# A nanobody against a plant cystatin, mutant by mutant

The target, a cystatin domain-containing protein from asterids: MSLPIKNVSAPEVIETAQFAVAEHNKKADSTLKFRSVVRGEYQVVAGMNYRLIIAAKDGGIAGKFEAVVYARPWAHYKRLTSFTKV

The starting nanobody (VHH): QVKLEESGGGLVQAGGSLRLSCAASGRTSSIVYMGWFRQTPGKERELVAAIIIITGLTHYADSVKGRFTISRDNAKSTVYLQMNSLKPEDTAVYYCAALDTVDPRFYWGPGTQVTVSS

Predicted structure:
């Protein structure tokens, strides 16, 4: 069951989105510059699954990207599941 | 803005029972998930049992299914963990957790030690 993120500027949301952009850049040899979280949702069971719409710049051109991130914040663990331009 | 207070931990013989309680205070109307985690030295915290507040749906770790029951007092912002048929491997610090939907973040209680002697 997914719940909408009411505060997209919350520290843990921002950190998760920054991780997603950084991990994508590393894996895809890309240079996206994180701007903001536009919207998102999460599910919680044994950890948190985030689905975020992130605003970022690709070579100075604004774009929006969907990131799916699994996190266990108490263990300082995050894993990028998918990252796609939308 | 959410505070969790735990009680009920202690020392018990294998096969025995304990009941943990966790009372939430503060901005409790935005809590969407409450649960119990446990941690042994050198390992990360692991989920034991959780309840989704709105739906009442529960989830249990495989190692505790059939032995532990999570429940909630609807009139109070309190959740319980009934632990039956306790085993030495259930020995851990047990933490109450709550997830607030406004700033989605976990809030934690201070933890309570459960020790199961053989």
């Amino acid at each position: 069951m997914s719940l909408p993120i009411k505060n997209v500027s919350a520290p843990e949301v921002i950190e998760t989105a920054q991780f997603a952009v950084a991990e994508h850049n590393k894996k895809a040899d890309s240079t996206l510059k994180f701007r903001s979280v536009v919207r998102g949702e999460y599910q919680v069971v044994a950890g948190m699954n985030y689905r975020l719409i992130i605003a970022a710049k690709d070579g100075g051109i604004a774009g929006k990207f969907e990131a799916v991130v699994y996190a266990r914040p108490w263990a300082h663990y995050k894993r990028l599941t998918s990252f796609t331009k939308v | 803005q959410v505070k969790l207070e735990e009680s009920g931990g202690g020392l018990v013989q294998a096969g025995g029972s304990l009941r943990l309680s966790c009372a939430a205070s503060g901005r409790t109307s935005s809590i969407v998930y409450m649960g119990w985690f446990r941690q042994t030295p050198g390992k990360e915290r692991e989920l034991v049992a959780a309840i989704i507040i709105i739906t009442g749906l529960t989830h249990y770790a495989d190692s505790v299914k059939g032995r532990f029951t999570i429940s909630r007092d609807n009139a109070k912002s309190t959740v319980y963990l009934q632990m039956n048929s306790l085993k030495p491997e259930d020995t851990a610090v047990y933490y109450c957790a709550a997830l607030d939907t406004v700033d989605p973040r976990f809030y934690w209680g201070p933890g309570t030690q459960v020790t199961v002697s053989s």

The site spans target strand residues Y42, V44 and M48, the helix around E12, and loops bearing K6, A46 and W74. The binder meets it with its three CDR loops and several framework residues. All structures and outcomes here are computed, not measured.

Residues belong to the binder unless marked as the target's, and numbering is sequential along each chain, without an antibody scheme. Each mutant is made from and compared with the baseline, the best design so far, which changes only where stated.

## CDR1 and CDR3 over the strands

Y33 lies against target V44 and hydrogen-bonds to the backbone of target V45, while L99 covers target Y42, V44 and M48. Is Y33I+L99V predicted to be harmful or helpful?

Prediction: Harmful, apparently. No reliable bound arrangement emerges. Isoleucine cannot make tyrosine's hydrogen bond and valine is shorter than leucine, so either could be responsible.

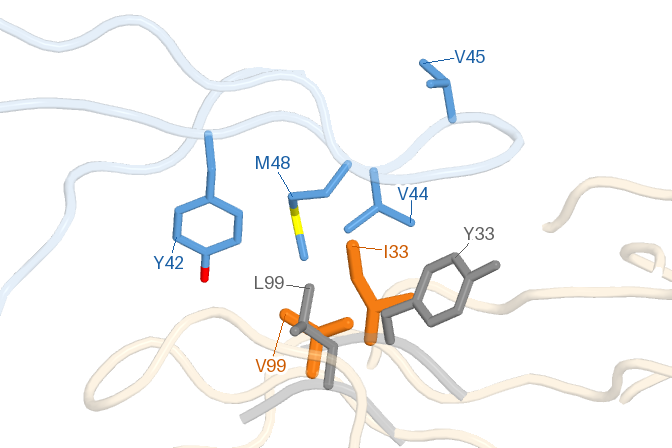
L99V and Y33I by target Y42, V44, V45 and M48, with old side chains gray, new ones orange and target residues blue. Here and below, any dashes link polar atoms that lie close in one sampled model; the description keeps to bonds found in a majority of the models.

Alongside Y33 and L99 on the strands, I52 grazes target V44. True or false: Y33E+I52Y+L99F strengthens predicted binding.

Prediction: False; it gets far weaker. The binder cannot be placed with confidence. A charge and two new rings may fit poorly around nonpolar target V44.

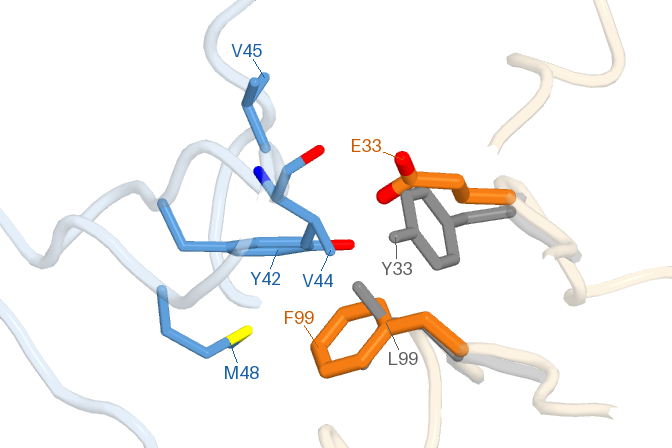
L99F and Y33E by target Y42, V44, V45 and M48.

## CDR3 between the helix and the loops

P104 rests on target I5, V13 and Y42, and F106 on target M48 and W74; I53 has no stable contact. Is I53V+P104L+F106Y expected to weaken or strengthen the association?

Prediction: It strengthens it and becomes the baseline. L104 keeps target I5 and Y42, Y106 adds target P73, and V53 stays off the interface. Better hydrophobic fit may outweigh contacts lost elsewhere, including D103's hydrogen bond to target N7, but no single mutation can be credited.

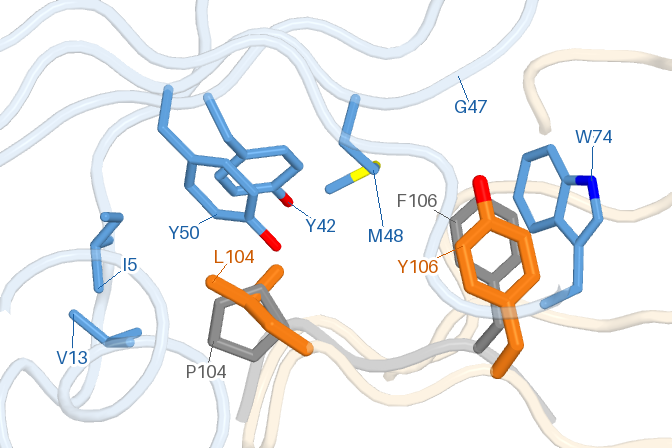
P104L and F106Y by target I5, V13, Y42, M48 and W74.

L104 now sits against target I5 and Y42. Up, down or flat: where does L104F send predicted binding?

Prediction: Down. The ring keeps both partners and adds target A10 and V13, and V102 gains a backbone hydrogen bond to target N7. These gains do not explain the decline; perhaps a rigid ring fits less comfortably than leucine.

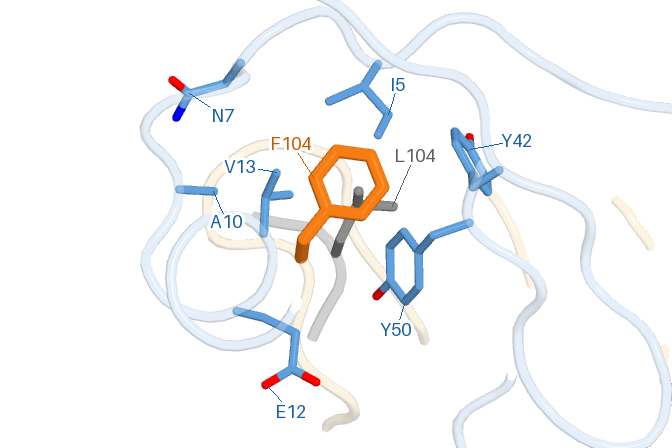
L104F by target I5, A10, V13 and Y42.

T101 leans on target K6, and V102 skims target N7 and A10. Would T101D+V102L be expected to raise or lower binding?

Prediction: Raise it, most likely, and both mutations are carried forward. D101 forms a salt bridge with target K6 and a hydrogen bond to target Y42, while L102 remains peripheral. A carboxylate suits a lysine and a tyrosine hydroxyl, a plausible explanation, though T101D is not tested alone.

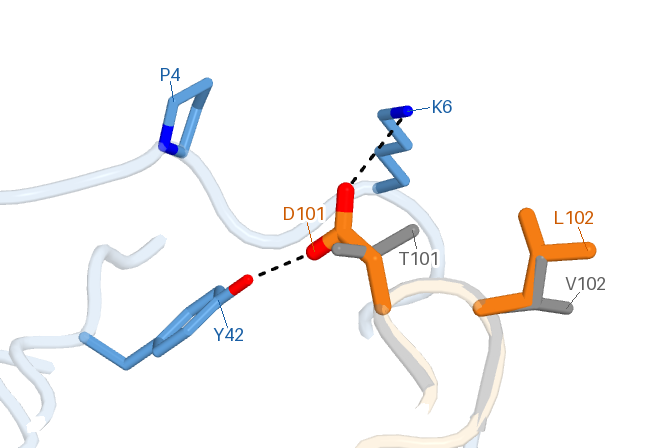
T101D and V102L by target P4, K6 and Y42.

L99 and Y106 both touch target M48, and Y106 also meets target W74. Is L99K+Y106Q predicted to be harmful or helpful?

Prediction: Very harmful, apparently. K99 keeps target M48 and gains a salt bridge with target E12, but Q106 has no lasting contact and D101 loses its hydrogen bond to target Y42. The new ion pair seemingly cannot make up for these losses.

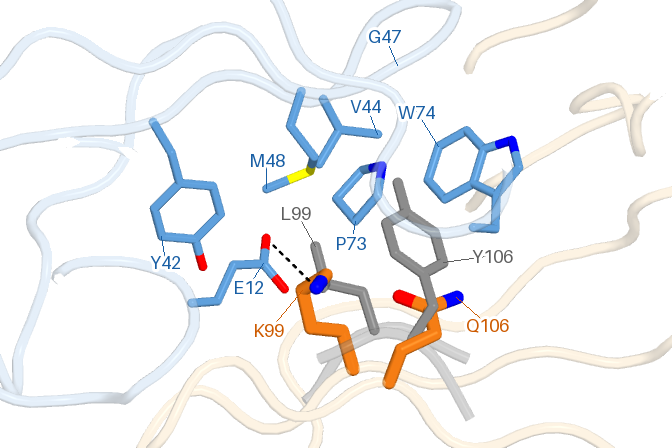
L99K and Y106Q by target E12, Y42, M48 and W74.

L104 contacts target I5 and Y42, and Y106 target M48 and W74. True or false: L104G+Y106K strengthens predicted binding.

Prediction: False; it weakens sharply, leaving no dependable model of the complex. Glycine removes a side chain and lysine replaces a ring with a flexible, charged one, probably undermining both hydrophobic patches.

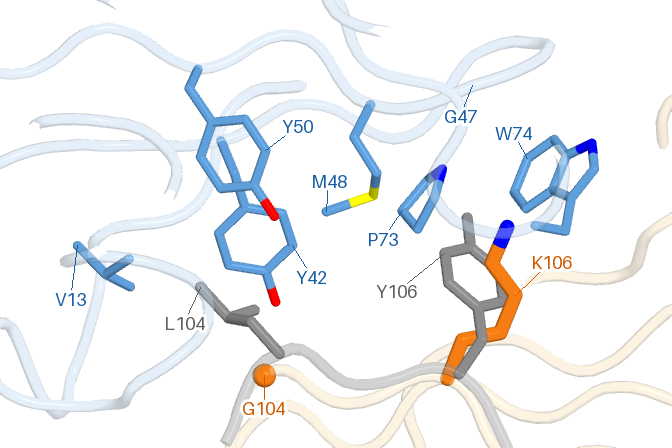
Y106K and L104G, overlaid on the baseline pose, by target Y42, M48 and W74.

Y33 meets target V44, D101 bonds to target K6 and Y42, and L104 touches target I5 and Y42. Is Y33P+D101L+L104A expected to weaken or strengthen the association?

Prediction: It weakens it greatly, and the binder's placement is uncertain. Losing the carboxylate, shortening the leucine and constraining CDR1 with proline could each contribute.

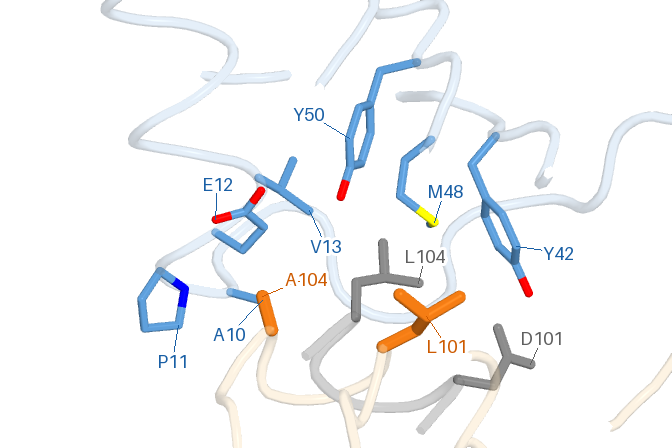
L104A and D101L by target V13, Y42 and Y50.

L102 only brushes target K6, N7 and A10, as D103 does target A10 and E12. Up, down or flat: how does L102V+D103P affect predicted binding?

Prediction: Down, by a lot. V102 settles against target K6 and P103 stays marginal, while L104 trades target I5 for Y50. Although other contacts appear, proline may bend CDR3 into a less favorable shape.

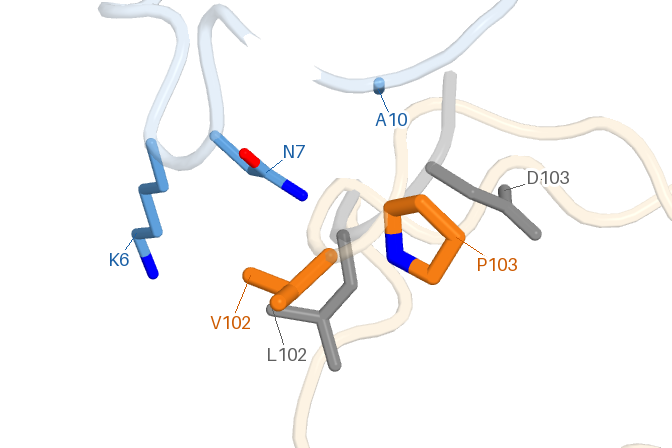
L102V and D103P by target K6, N7 and A10.

## The CDR1 rim and the CDR3 loop

S29 makes no consistent contact with the target. Would S29D be expected to raise or lower binding?

Prediction: Neither; binding is likely unchanged, and the baseline stands. D29 also finds no partner, so its charge presumably faces solvent.

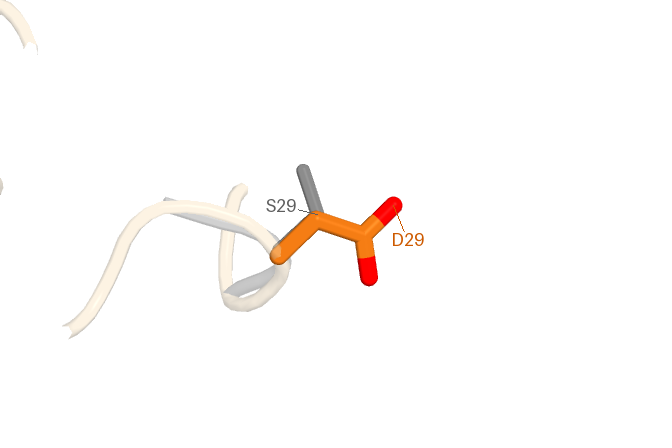
S29D, with no target residue near enough to draw.

D101 bonds to target K6 and Y42, D103 grazes target A10 and E12, and Y106 lies on target M48 and W74. Is D101T+D103S+Y106E predicted to be harmful or helpful?

Prediction: Severely harmful, apparently, with no trustworthy pose. Threonine cannot keep the salt bridge, and glutamate is probably a poor partner for methionine and tryptophan.

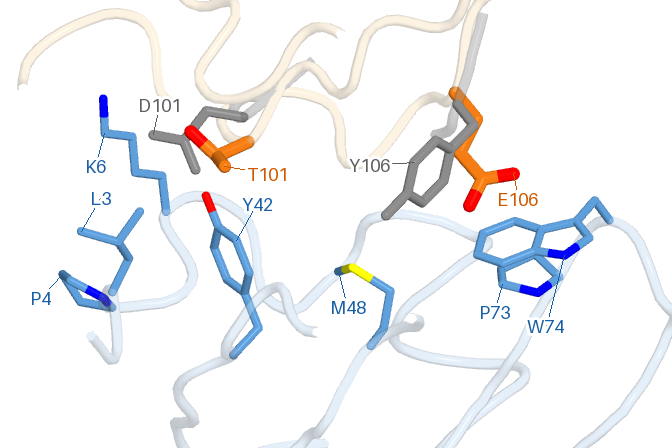
Y106E and D101T, overlaid on the baseline pose, by target K6, Y42, M48 and W74.

Y33 covers target V44, and Y106 target M48 and W74. True or false: Y33F+Y106D strengthens predicted binding.

Prediction: False; it falls steeply, and the bound geometry is unresolved. Putting an acid against a nonpolar patch is the more drastic change, though losing the hydroxyl at 33 may also matter.

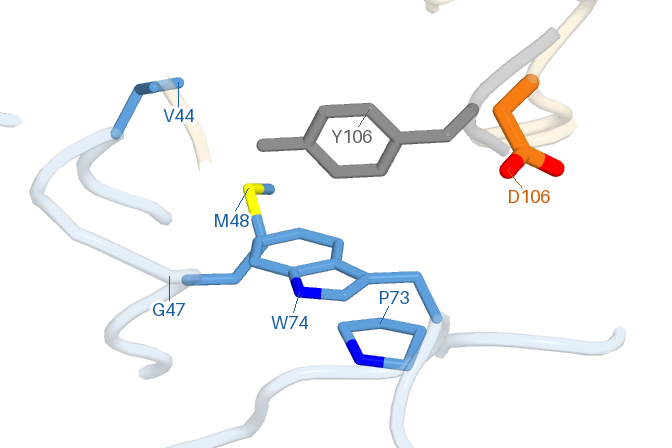
Y106D by target M48, P73 and W74.

M34 has no stable target contact, and D103 lightly touches target A10 and E12. Is M34I+D103T expected to weaken or strengthen the association?

Prediction: It strengthens it, giving a new baseline. Neither position gains a partner, but L104 now also reaches target E12. Removing a negative charge near that glutamate may ease repulsion, or I34 may support the loops from within.

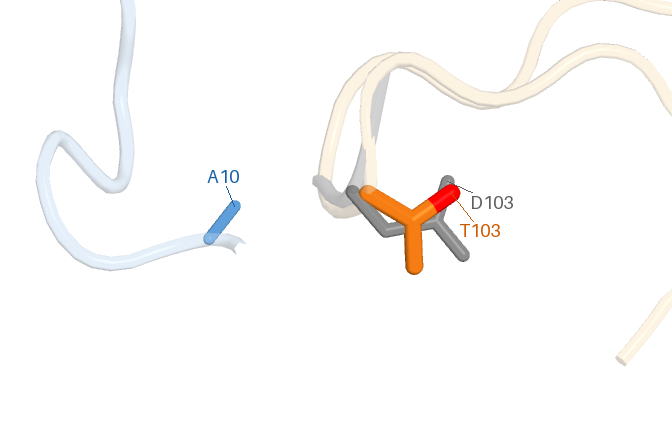
D103T by target A10.

Y33 rests on target V44, while L57 has no regular partner. Up, down or flat: how does Y33Q+L57I affect predicted binding?

Prediction: Flat, so neither is kept. Q33 still meets target V44, and I57 remains unengaged. New packing by I52, H59 and D101 may offset lost polar links from E44 and R45 to target R72 and W74. A ring at 33 appears dispensable.

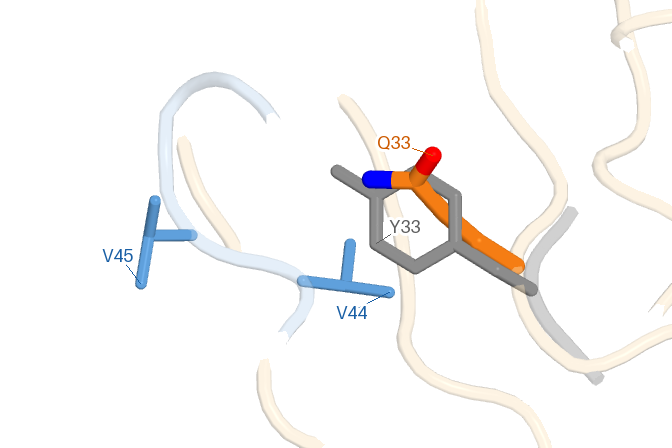
Y33Q by target V44 and V45.

S30 has no lasting hold on the target. Would S30D be expected to raise or lower binding?

Prediction: Neither, most likely, and it is not retained. D30 does form a salt bridge with target K6. That lysine already pairs with D101, and a second, possibly water-exposed ion pair may add little.

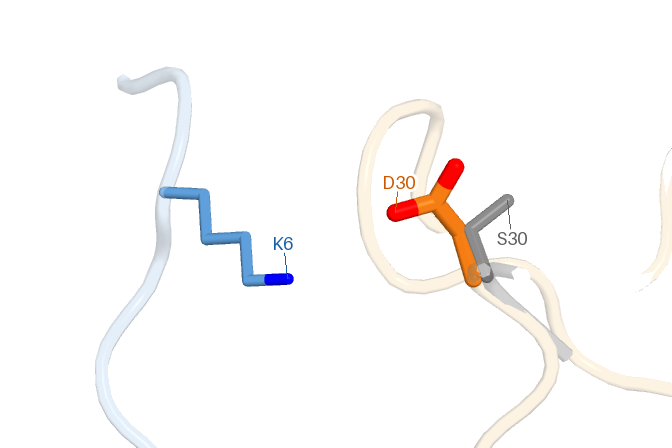
S30D by target K6.

## The strand surface around target Y42 and V44

L99 touches target M48, L102 target K6, and L104 target I5, E12 and Y42. Is L99D+L102V+L104Y predicted to be harmful or helpful?

Prediction: Very harmful, apparently. No convincing complex forms in the model. An acid beside methionine may be costly, and tyrosine at 104 may share phenylalanine's difficulty there.

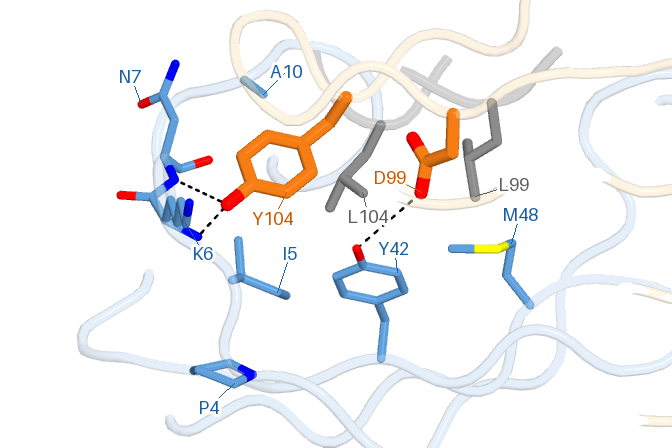
L104Y and L99D by target I5, Y42 and M48.

T55 contacts target M1, and L104 spans target I5, E12 and Y42. True or false: T55K+L104T strengthens predicted binding.

Prediction: False; it gets weaker. K55 keeps target M1, while T104 meets target Y42 and Y50 but lets go of target I5 and E12. Smaller, more polar threonine may fill this space less well, although K55 could share the blame.

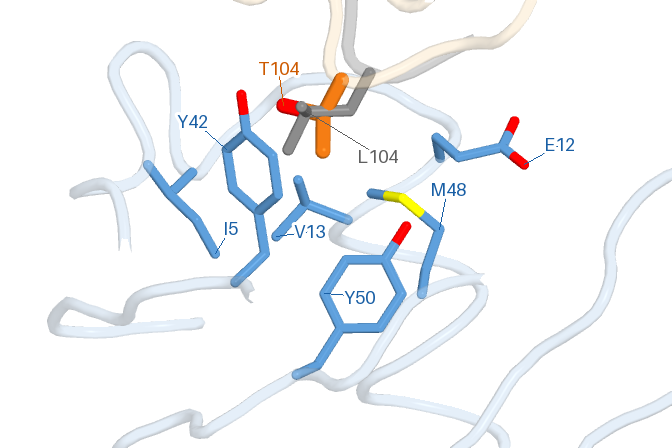
L104T by target I5, E12, Y42 and Y50.

Y33 lies on target V44, and T103 skims target A10 and E12. Is Y33I+T103I expected to weaken or strengthen the association?

Prediction: It weakens it greatly. I33 touches target L3 and V44, and I103 stays peripheral, but D101 loses its hydrogen bond to target Y42, Y106 leaves target M48, and T55 leaves target M1. The mutations may shift the binder enough to disturb distant contacts.

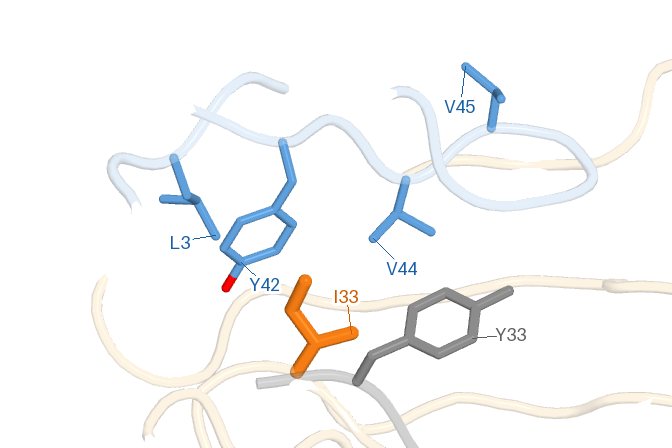
Y33I by target L3, Y42, V44 and V45.

In the baseline, Y33's partner is still target V44. Up, down or flat: how does Y33R affect predicted binding?

Prediction: Up, and the mutation is kept. R33 retains target V44 and hydrogen-bonds to the backbone of target V45 and A46. Its long stem probably preserves packing while its tip reaches backbone carbonyls. Elsewhere, E44 swaps its salt bridge with target R72 for a hydrogen bond to target H76, and L47 gains target W74 as R45 loses it.

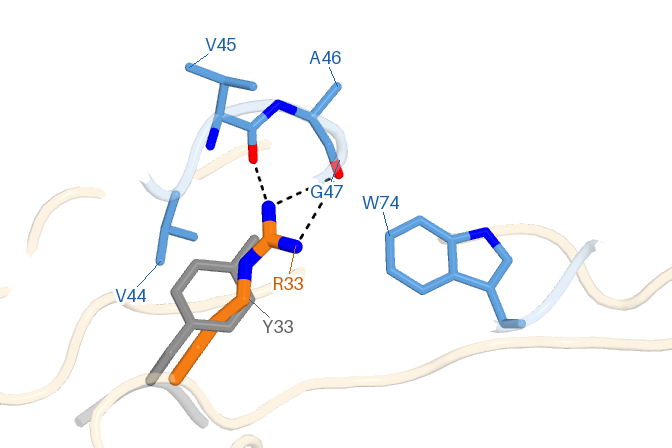
Y33R by target V44, V45 and A46.

## The whole interface

The best design carries Y33R+M34I+I53V+T101D+V102L+D103T+P104L+F106Y. It is predicted to bind far better than the start, with a confidently modelled interface.

Its sequence: QVKLEESGGGLVQAGGSLRLSCAASGRTSSIVRIGWFRQTPGKERELVAAIIVITGLTHYADSVKGRFTISRDNAKSTVYLQMNSLKPEDTAVYYCAALDDLTLRYYWGPGTQVTVSS

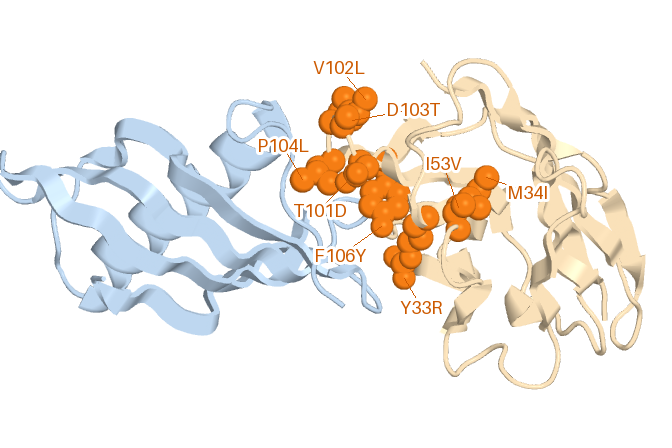
The final complex, with the target pale blue, the binder pale orange and side chains that differ from the start as orange spheres.

The predictions favor arginine at 33, packing against target V44 and donating hydrogen bonds to the adjoining backbone; this is the only gain isolated in a single mutant. In CDR3, they favor leucine at 99 on target M48, aspartate at 101 for target K6 and Y42, a medium aliphatic leucine at 104 against target I5 and Y42, and an aromatic ring at 106 on target M48, P73 and W74. R105 pairs with target E12, and framework residues F37, L47 and W108 surround target W74.

The predictions disfavor phenylalanine at 104. On the less direct evidence of combined mutations, they also argue against small residues or tyrosine at 104, nonaromatic polar or charged residues at 106, replacing L99 or D101, isoleucine at 33, and proline at 33 or 103. Extra acids at 29 or 30 bring no predicted benefit, even when a salt bridge forms.